# Minibinder design review: an Abi family protein

The target was an Abi family protein from Lactobacillaceae.

Target sequence: MIKHMKGKGIRFELVSEPDAIQMLATKNYYFKLTSYRKNFHQIDGKYENLDFAYLTDLASIDMQLRRYLLGISLDIEHGIKTRIIDLITKDPEEDGYSVVKDFSTFNQRGYDQTMKYLKRNDYLHDMYVKHRNHPSIWMFLEVATFGVLSRFVDFYYHRSRNKDVKLAHILLKYAKHIRNASAHNNAIMVNLFSAEEKVKHRNTTVVMFATKMGIDASLVTDMKVNDLVSLYSLHRRFSSVGSQELTRKEGQKLLKRASKHANYYTHEPVLIKFYQLFSKLINS

Starting binder sequence: MKEMKKKKKKFIKEALEFYEKAIKLYKKLLKKAKKSGSNSLRIIFLERQIRYFTRLYRRAKRLYKRYE

In silico complex, binder last:
Amino acid sequence: MIKHMKGKGIRFELVSEPDAIQMLATKNYYFKLTSYRKNFHQIDGKYENLDFAYLTDLASIDMQLRRYLLGISLDIEHGIKTRIIDLITKDPEEDGYSVVKDFSTFNQRGYDQTMKYLKRNDYLHDMYVKHRNHPSIWMFLEVATFGVLSRFVDFYYHRSRNKDVKLAHILLKYAKHIRNASAHNNAIMVNLFSAEEKVKHRNTTVVMFATKMGIDASLVTDMKVNDLVSLYSLHRRFSSVGSQELTRKEGQKLLKRASKHANYYTHEPVLIKFYQLFSKLINS
Amino acid sequence: MKEMKKKKKKFIKEALEFYEKAIKLYKKLLKKAKKSGSNSLRIIFLERQIRYFTRLYRRAKRLYKRYE
Repeated sequence: MIKHMKGKGIRFELVSEPDAIQMLATKNYYFKLTSYRKNFHQIDGKYENLDFAYLTDLASIDMQLRRYLLGISLDIEHGIKTRIIDLITKDPEEDGYSVVKDFSTFNQRGYDQTMKYLKRNDYLHDMYVKHRNHPSIWMFLEVATFGVLSRFVDFYYHRSRNKDVKLAHILLKYAKHIRNASAHNNAIMVNLFSAEEKVKHRNTTVVMFATKMGIDASLVTDMKVNDLVSLYSLHRRFSSVGSQELTRKEGQKLLKRASKHANYYTHEPVLIKFYQLFSKLINS
Repeated sequence: MKEMKKKKKKFIKEALEFYEKAIKLYKKLLKKAKKSGSNSLRIIFLERQIRYFTRLYRRAKRLYKRYE
């Protein structure tokens, strides 16, 4: 592995080859680490400005980014669930049970998946036995996956026409991409601004929010930009002011960490562009 | 009015029971995850779940008291 990296022009001036061998002891770590090399340009099939330490720095930054984005996606999930339960609780035409039954007709697969999780959970099985024939909305939503929640939001928006969930109806499918990547520990900072990762149709709501954040509307065609703008827009709508302030502070700490070794990345416009984009998201 | 209040009280009581079980579940899972050296993403998820259900429990408890 080290010999192949050196053959490609990767330097070991900041991390010794013995230390790098130790770090690469598992094939799984090697695969994850080397994926970040794609952010660096090659001349004649060799990297000119890539040290092994740049890969480890980038992997560290991306792990912190995944933790940060997971926190944001959880705030959104919790805020939307709380909003829907509150709306249903206050609605004299909703009993809190018939909405779940009607959702099962709309999305039988998502209903069955959610009830199956409850049935198979050792700690929640008694709740399944007690409620399996008449599940309430508070129980159903709290065990639903993010994907099932997204489908439930679509269903509930159609049913109620309540404007309080309209933004979630429009954007939650995009936020799901970030939530899933973060939760599954998938690298975010790979294939940045790739021509192969474009949205099929620009969403006018996403373009409007991007513009308010100072992000060029043309960038919204990039899938990650589309998804990140959607994530931050939902967070502003569905999280508390206190949570928004904590998220801003955590984001600023992440920007400071990402700039710690800025000299590693001076020759890579894609990484600089992403840093500038992320700064606009955090400071918007 | 009395029937609506009774239905809402029962609905909230069921929610309280579930939130309490969920808090216990996630606290147990968090303790296990910390002992086993689980990755930071799982720990963040579990801590956020505990905070979320604790907030829901407190809110539901206040609402339940209003229907007493």

Nothing was measured in a laboratory; every structure and every effect on binding was a computed prediction.

## The faces toward target Glu142 and Arg67

In round 1, the predicted binding call for phenylalanine in place of binder Tyr52 was a loss. From helix 2, the tyrosine had packed against target His78 and Glu142 and hydrogen-bonded to Glu142. Phenylalanine kept that packing and added target Lys81, but had no hydroxyl to offer. The likely cost was leaving the carboxylate without its partner, so the starting design remained the incumbent.

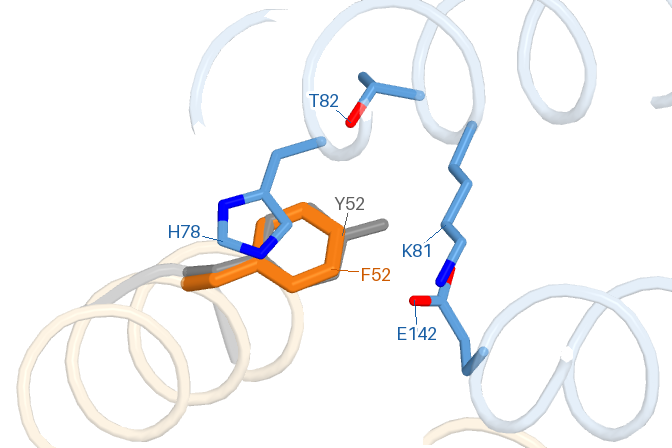
Phenylalanine in place of binder Tyr52, with the old side chain gray, the new one orange, and target His78, Lys81 and Glu142 blue. Here and below, any dashes link polar atoms that lie close in one sampled model; the description keeps to bonds found in a majority of the models.

Under glutamate in place of binder Ser40, in round 2, predicted affinity held steady. This helix 2 position exchanged a hydrogen bond to target Arg67 for a salt bridge, while binder Ile44 lost its packing on that arginine. One polar link was apparently worth about as much as the other, and the serine stayed.

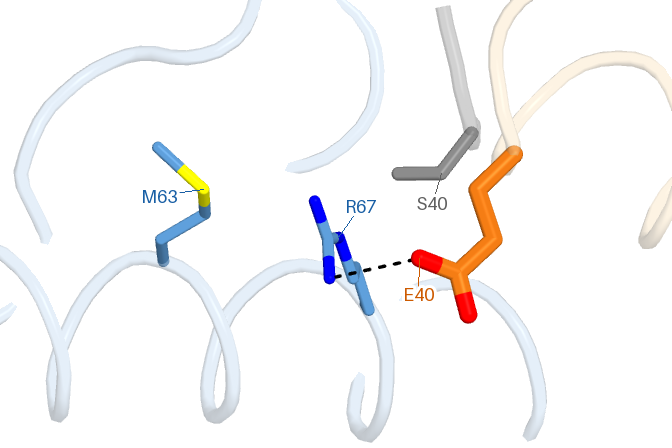
Glutamate in place of binder Ser40, with target Met63 and Arg67.

## The Trp138 and His78 patches

When introduced in round 3, threonine in place of binder Phe11 had no appreciable effect on modelled binding. The helix 1 phenylalanine had lain against target Gly96, Tyr97, Ser136, Ile137 and Trp138, with a backbone hydrogen bond to Trp138. Threonine touched only Trp138, and binder Glu14 and Phe18 lost contact with that ring. The contacts did not explain why so much could go at so little cost. The change was not kept.

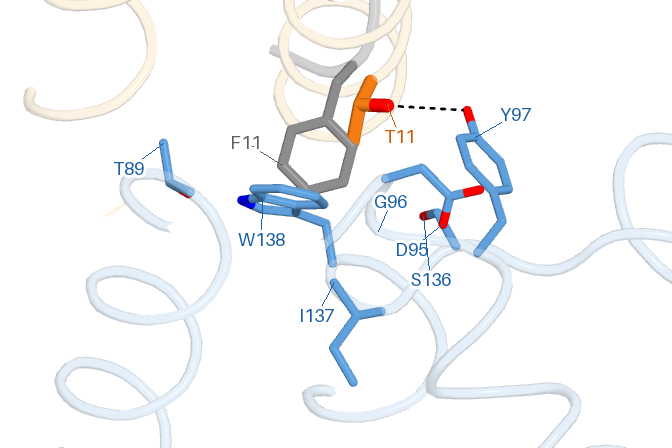
Threonine in place of binder Phe11, with target Gly96, Tyr97, Ile137 and Trp138.

Round 4 combined asparagine in place of binder Tyr52 with glutamine in place of binder Arg59. Relative to the incumbent, predicted affinity was sharply lowered. Asn52 still touched target His78 but no longer reached Glu142. Further along helix 2, Gln59 traded the salt bridge with target Asp86 for a hydrogen bond to the backbone of Thr82. Losing partners for both acidic residues plausibly caused the drop, though the shares could not be separated. Both changes were dropped.

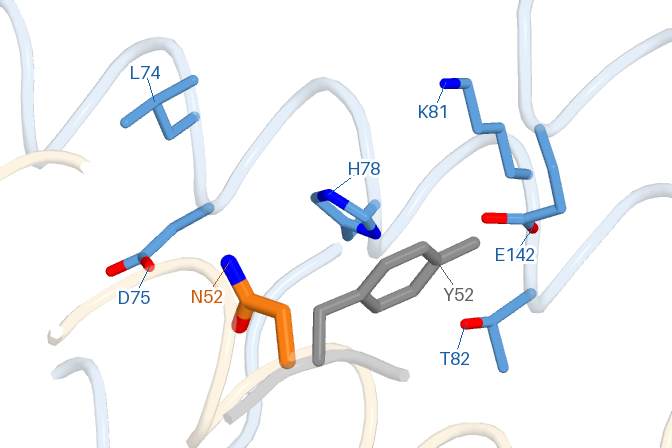
Asparagine in place of binder Tyr52, with target His78, Lys81 and Glu142.

In round 5, proline in place of binder Phe11, together with tryptophan in place of binder Ser40, probably made no difference to predicted binding. Proline retained only the packing on target Tyr97 and Trp138. Tryptophan gave up the hydrogen bond to target Arg67 but lay against it and Met63. Both positions appeared tolerant, although opposing effects could have cancelled. The incumbent stood.

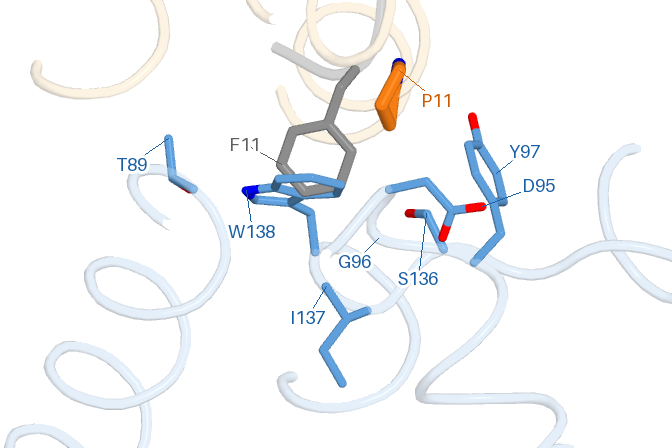
Proline in place of binder Phe11, with target Tyr97 and Trp138.

Round 6, arginine in place of binder Glu14 plus phenylalanine in place of binder Tyr52, amounted to a downgrade in computed binding. On helix 1, Arg14 preserved the hydrogen bond to target Tyr97 and the packing on Trp138 but left His131, and binder Glu17 lost its salt bridge to target Lys130. Phe52 touched target His78 and Lys81 but not Glu142. Since that phenylalanine had already been unfavorable alone, the arginine could not be blamed on this evidence. Neither was kept.

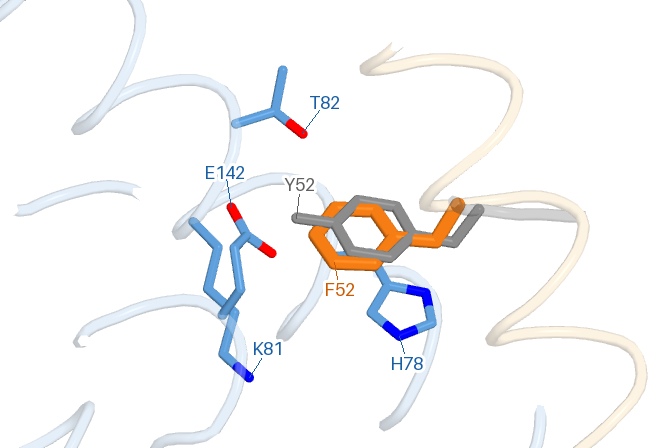
Phenylalanine in place of binder Tyr52, with target His78, Lys81 and Glu142.

In round 7, the predicted call for histidine in place of binder Lys8 with valine in place of binder Glu14 was a loss. Near the start of helix 1, histidine maintained the hydrogen bond to the backbone of target Thr89. Valine touched target His131 but lost Trp138 and could not hydrogen-bond to Tyr97. That made valine the likelier cause, though neither change was tested alone. The starting design remained the incumbent.

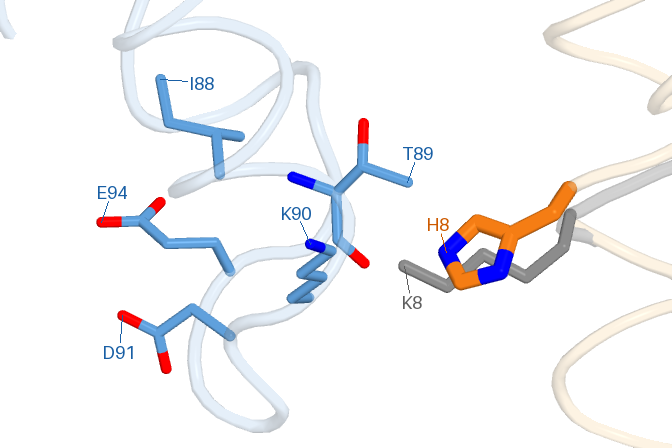
Histidine in place of binder Lys8, with target Ile88, Thr89, Asp91 and Glu94.

## Helix 2 along target Leu74 to Thr82, and helix 1 near Thr89

Under asparagine in place of binder Phe53, in round 8, predicted affinity went up. The phenylalanine had pressed a nonpolar ring against target Glu142, whereas asparagine hydrogen-bonded to it. Binder Tyr26 also gained a hydrogen bond to Glu142, while Tyr52 lost contact with it. The carboxylate seemed to favor polar company without needing Tyr52 specifically to provide it. This design became the incumbent.

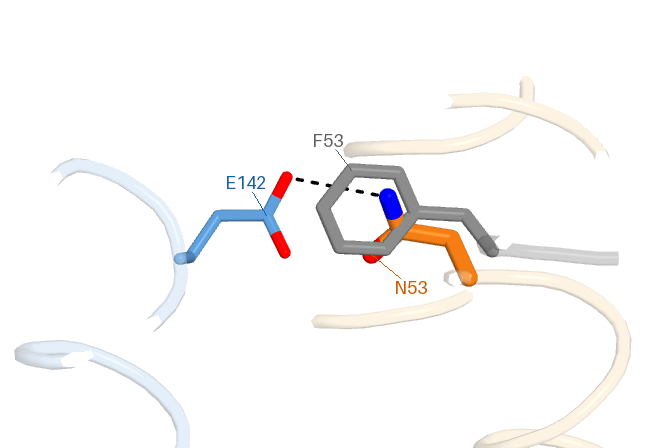
Asparagine in place of binder Phe53, with target Glu142.

When introduced in round 9, asparagine in place of binder Arg55 left modelled binding about where it was. The helix 2 arginine had only grazed target His78, and asparagine made no lasting contact, suggesting a peripheral position. Binder Arg51 regained a salt bridge to target Asp75, present in the starting design, without evident benefit. Arg55 stayed.

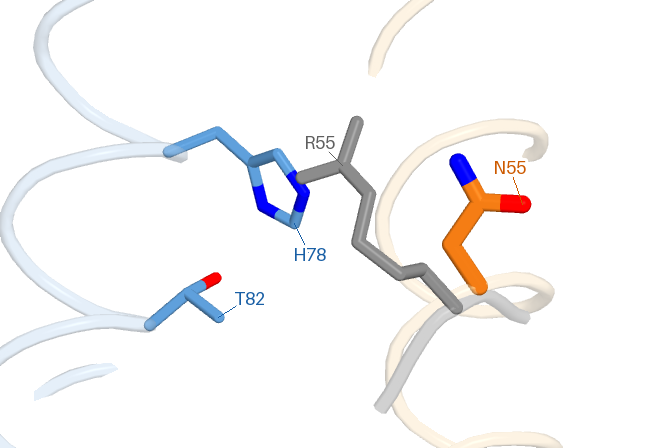
Asparagine in place of binder Arg55, with target His78 and Thr82.

Round 10 paired leucine in place of binder Lys8 with isoleucine in place of binder Arg48. Predicted affinity fell far below the incumbent's, and the binder could no longer be placed reliably on the target. Lys8 had hydrogen-bonded to the backbone of target Ile88, Thr89, Asp91 and Glu94. On helix 2, Arg48 had packed against target Gly71 and Leu74 and formed a salt bridge with Asp75. Hydrocarbon side chains could supply neither polar interaction, so an anchor on each helix was presumably lost, though either change might have dominated. Both were discarded.

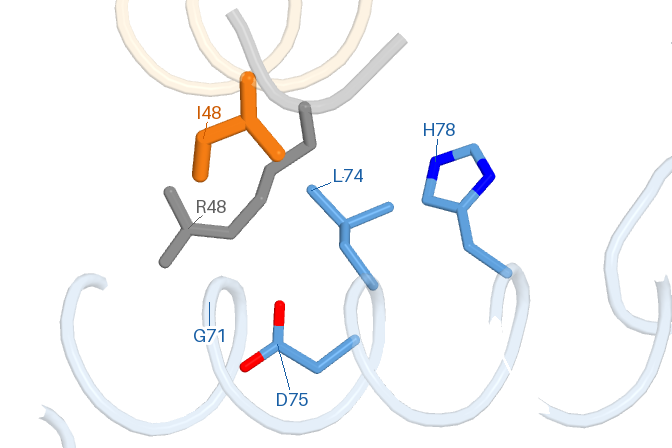
Isoleucine in place of binder Arg48, with target Gly71, Leu74 and Asp75.

In round 11, glutamine in place of binder Ala15 probably made no difference to predicted binding. It kept this helix 1 position against target Trp138 and added a hydrogen bond to Thr89, while binder Arg51 and Arg55 gained polar contacts. However, binder Phe11 lost its packing on target Tyr97 and Ile137 and its backbone bond to Trp138. The larger side chain seemed merely to redistribute contacts, and alanine was retained.

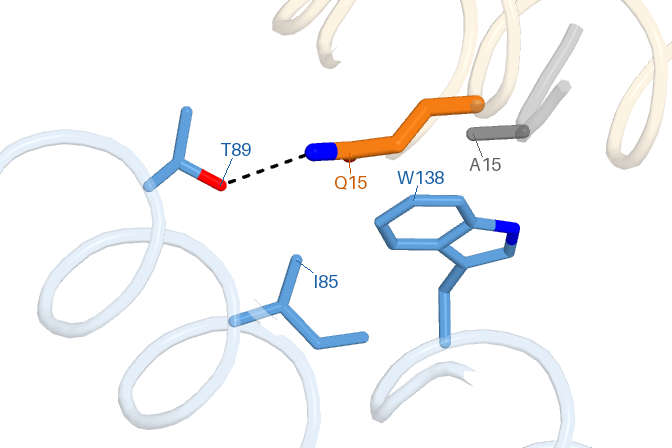
Glutamine in place of binder Ala15, with target Thr89 and Trp138.

Round 12, tyrosine in place of binder Phe45, was a neutral change for computed binding. Either ring packed from helix 2 against target Leu74, and the added hydroxyl found no target partner, which fitted the flat result. The incumbent was unchanged.

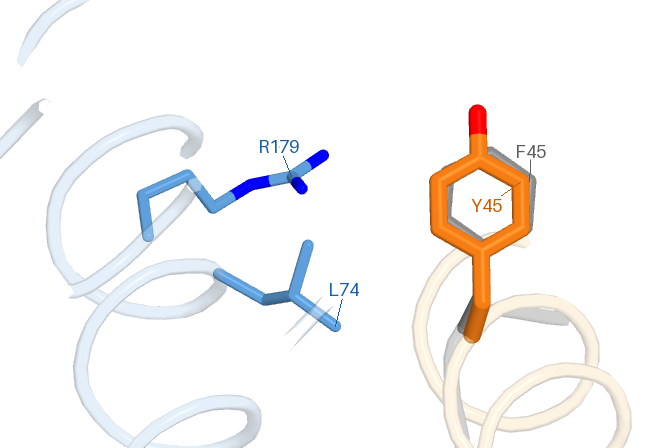
Tyrosine in place of binder Phe45, with target Leu74 and Arg179.

## Around target Glu142, Tyr123 and Arg67

In round 13, the predicted call for threonine in place of binder Gln49 was no change. In the incumbent, this helix 2 glutamine only brushed target Glu142, and threonine merely skimmed His78 and Glu142. Exchanging one loosely engaged, uncharged side chain for another apparently mattered little, and it was not carried forward.

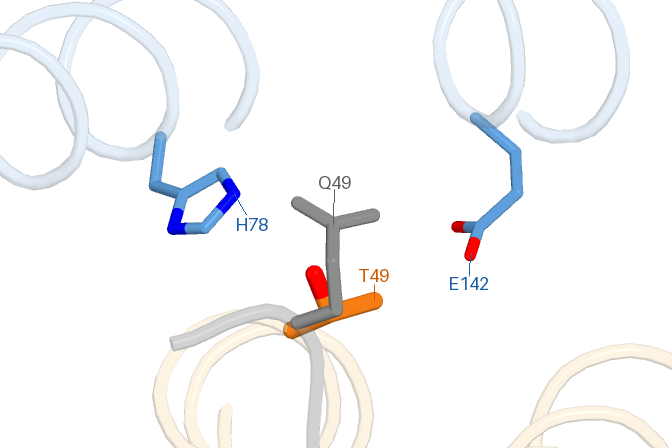
Threonine in place of binder Gln49, with target His78 and Glu142.

Under methionine in place of binder Lys28 and lysine in place of binder Gln49, in round 14, predicted affinity went up. On helix 1, Met28 packed against target Tyr123 as the lysine had. Lys49 packed against target His78, formed a salt bridge with Glu142 and hydrogen-bonded to its backbone. Binder Arg51 also paired with target Asp75, and binder Leu56 reached target Ile85. A long, positive side chain beside Glu142 was the more visible explanation, but methionine may have contributed. Both changes entered the incumbent.

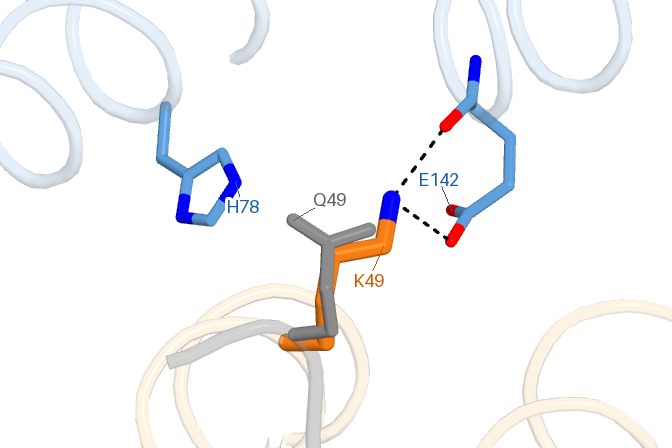
Lysine in place of binder Gln49, with target His78 and Glu142.

When introduced into this incumbent in round 15, glutamate in place of binder Ser40 had no appreciable effect on modelled binding. As in round 2, a salt bridge replaced the hydrogen bond to target Arg67; this time binder Lys49 lost its packing on target His78. The charge again seemed to offer no net advantage, and serine stayed.

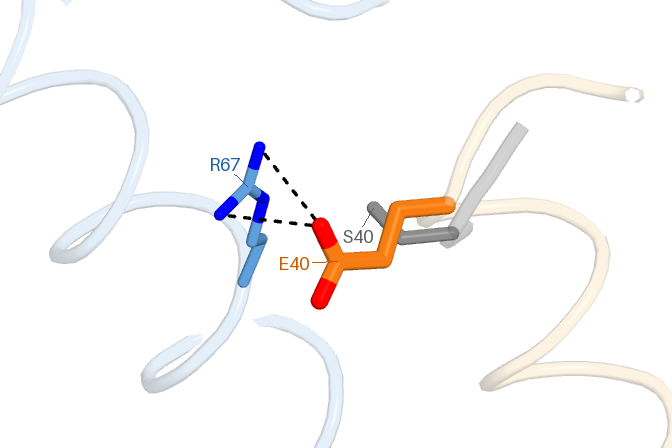
Glutamate in place of binder Ser40, with target Arg67.

## The whole interface

The best design overall came from round 14 and carried Met28, Lys49 and Asn53. Its predicted binding was far better than the starting design's, with a confidently modelled interface.

Final binder sequence: MKEMKKKKKKFIKEALEFYEKAIKLYKMLLKKAKKSGSNSLRIIFLERKIRYNTRLYRRAKRLYKRYE

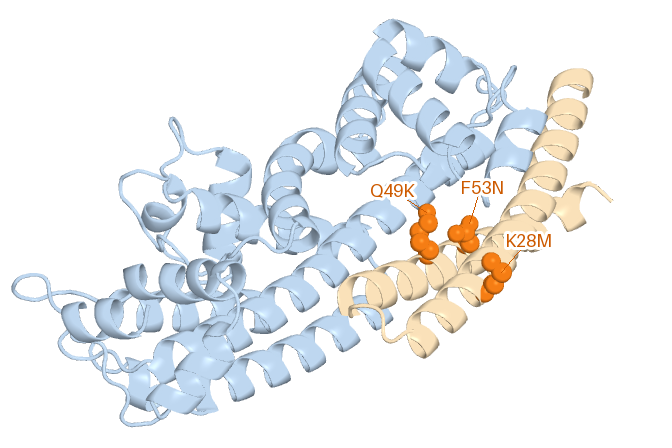
The final complex, with the target pale blue, the binder pale orange and side chains that differ from the start as orange spheres.

## What the predictions favored

Above all, the predictions favored hydrogen-bond donors around target Glu142, supplied by binder Asn53, Tyr26 and the positively charged Lys49. Phenylalanine beside this carboxylate fared worse than tyrosine at position 52 and asparagine at 53.

Other polar links looked worth preserving, on evidence from paired changes only: a donor at binder position 8 for the target backbone around Thr89, a hydrogen-bonding side chain at 14 for Tyr97, and arginines at 48 and 59 for Asp75 and Asp86. The combinations most clearly to avoid were nonpolar residues at both 8 and 48, and asparagine at 52 with glutamine at 59.

Nonpolar packing came from binder Phe18 against target Met127, Trp138 and Met139, from Leu25, Met28 and Leu29 against Tyr123, and from Leu41 against Leu70, though the leucines and Phe18 were never varied. Binder positions 11, 15, 40, 45 and 55 accepted the replacements tried, and extra contacts there brought no predicted reward. The models favored keeping the packing and polar anchors while giving the target's acidic side chains suitable partners.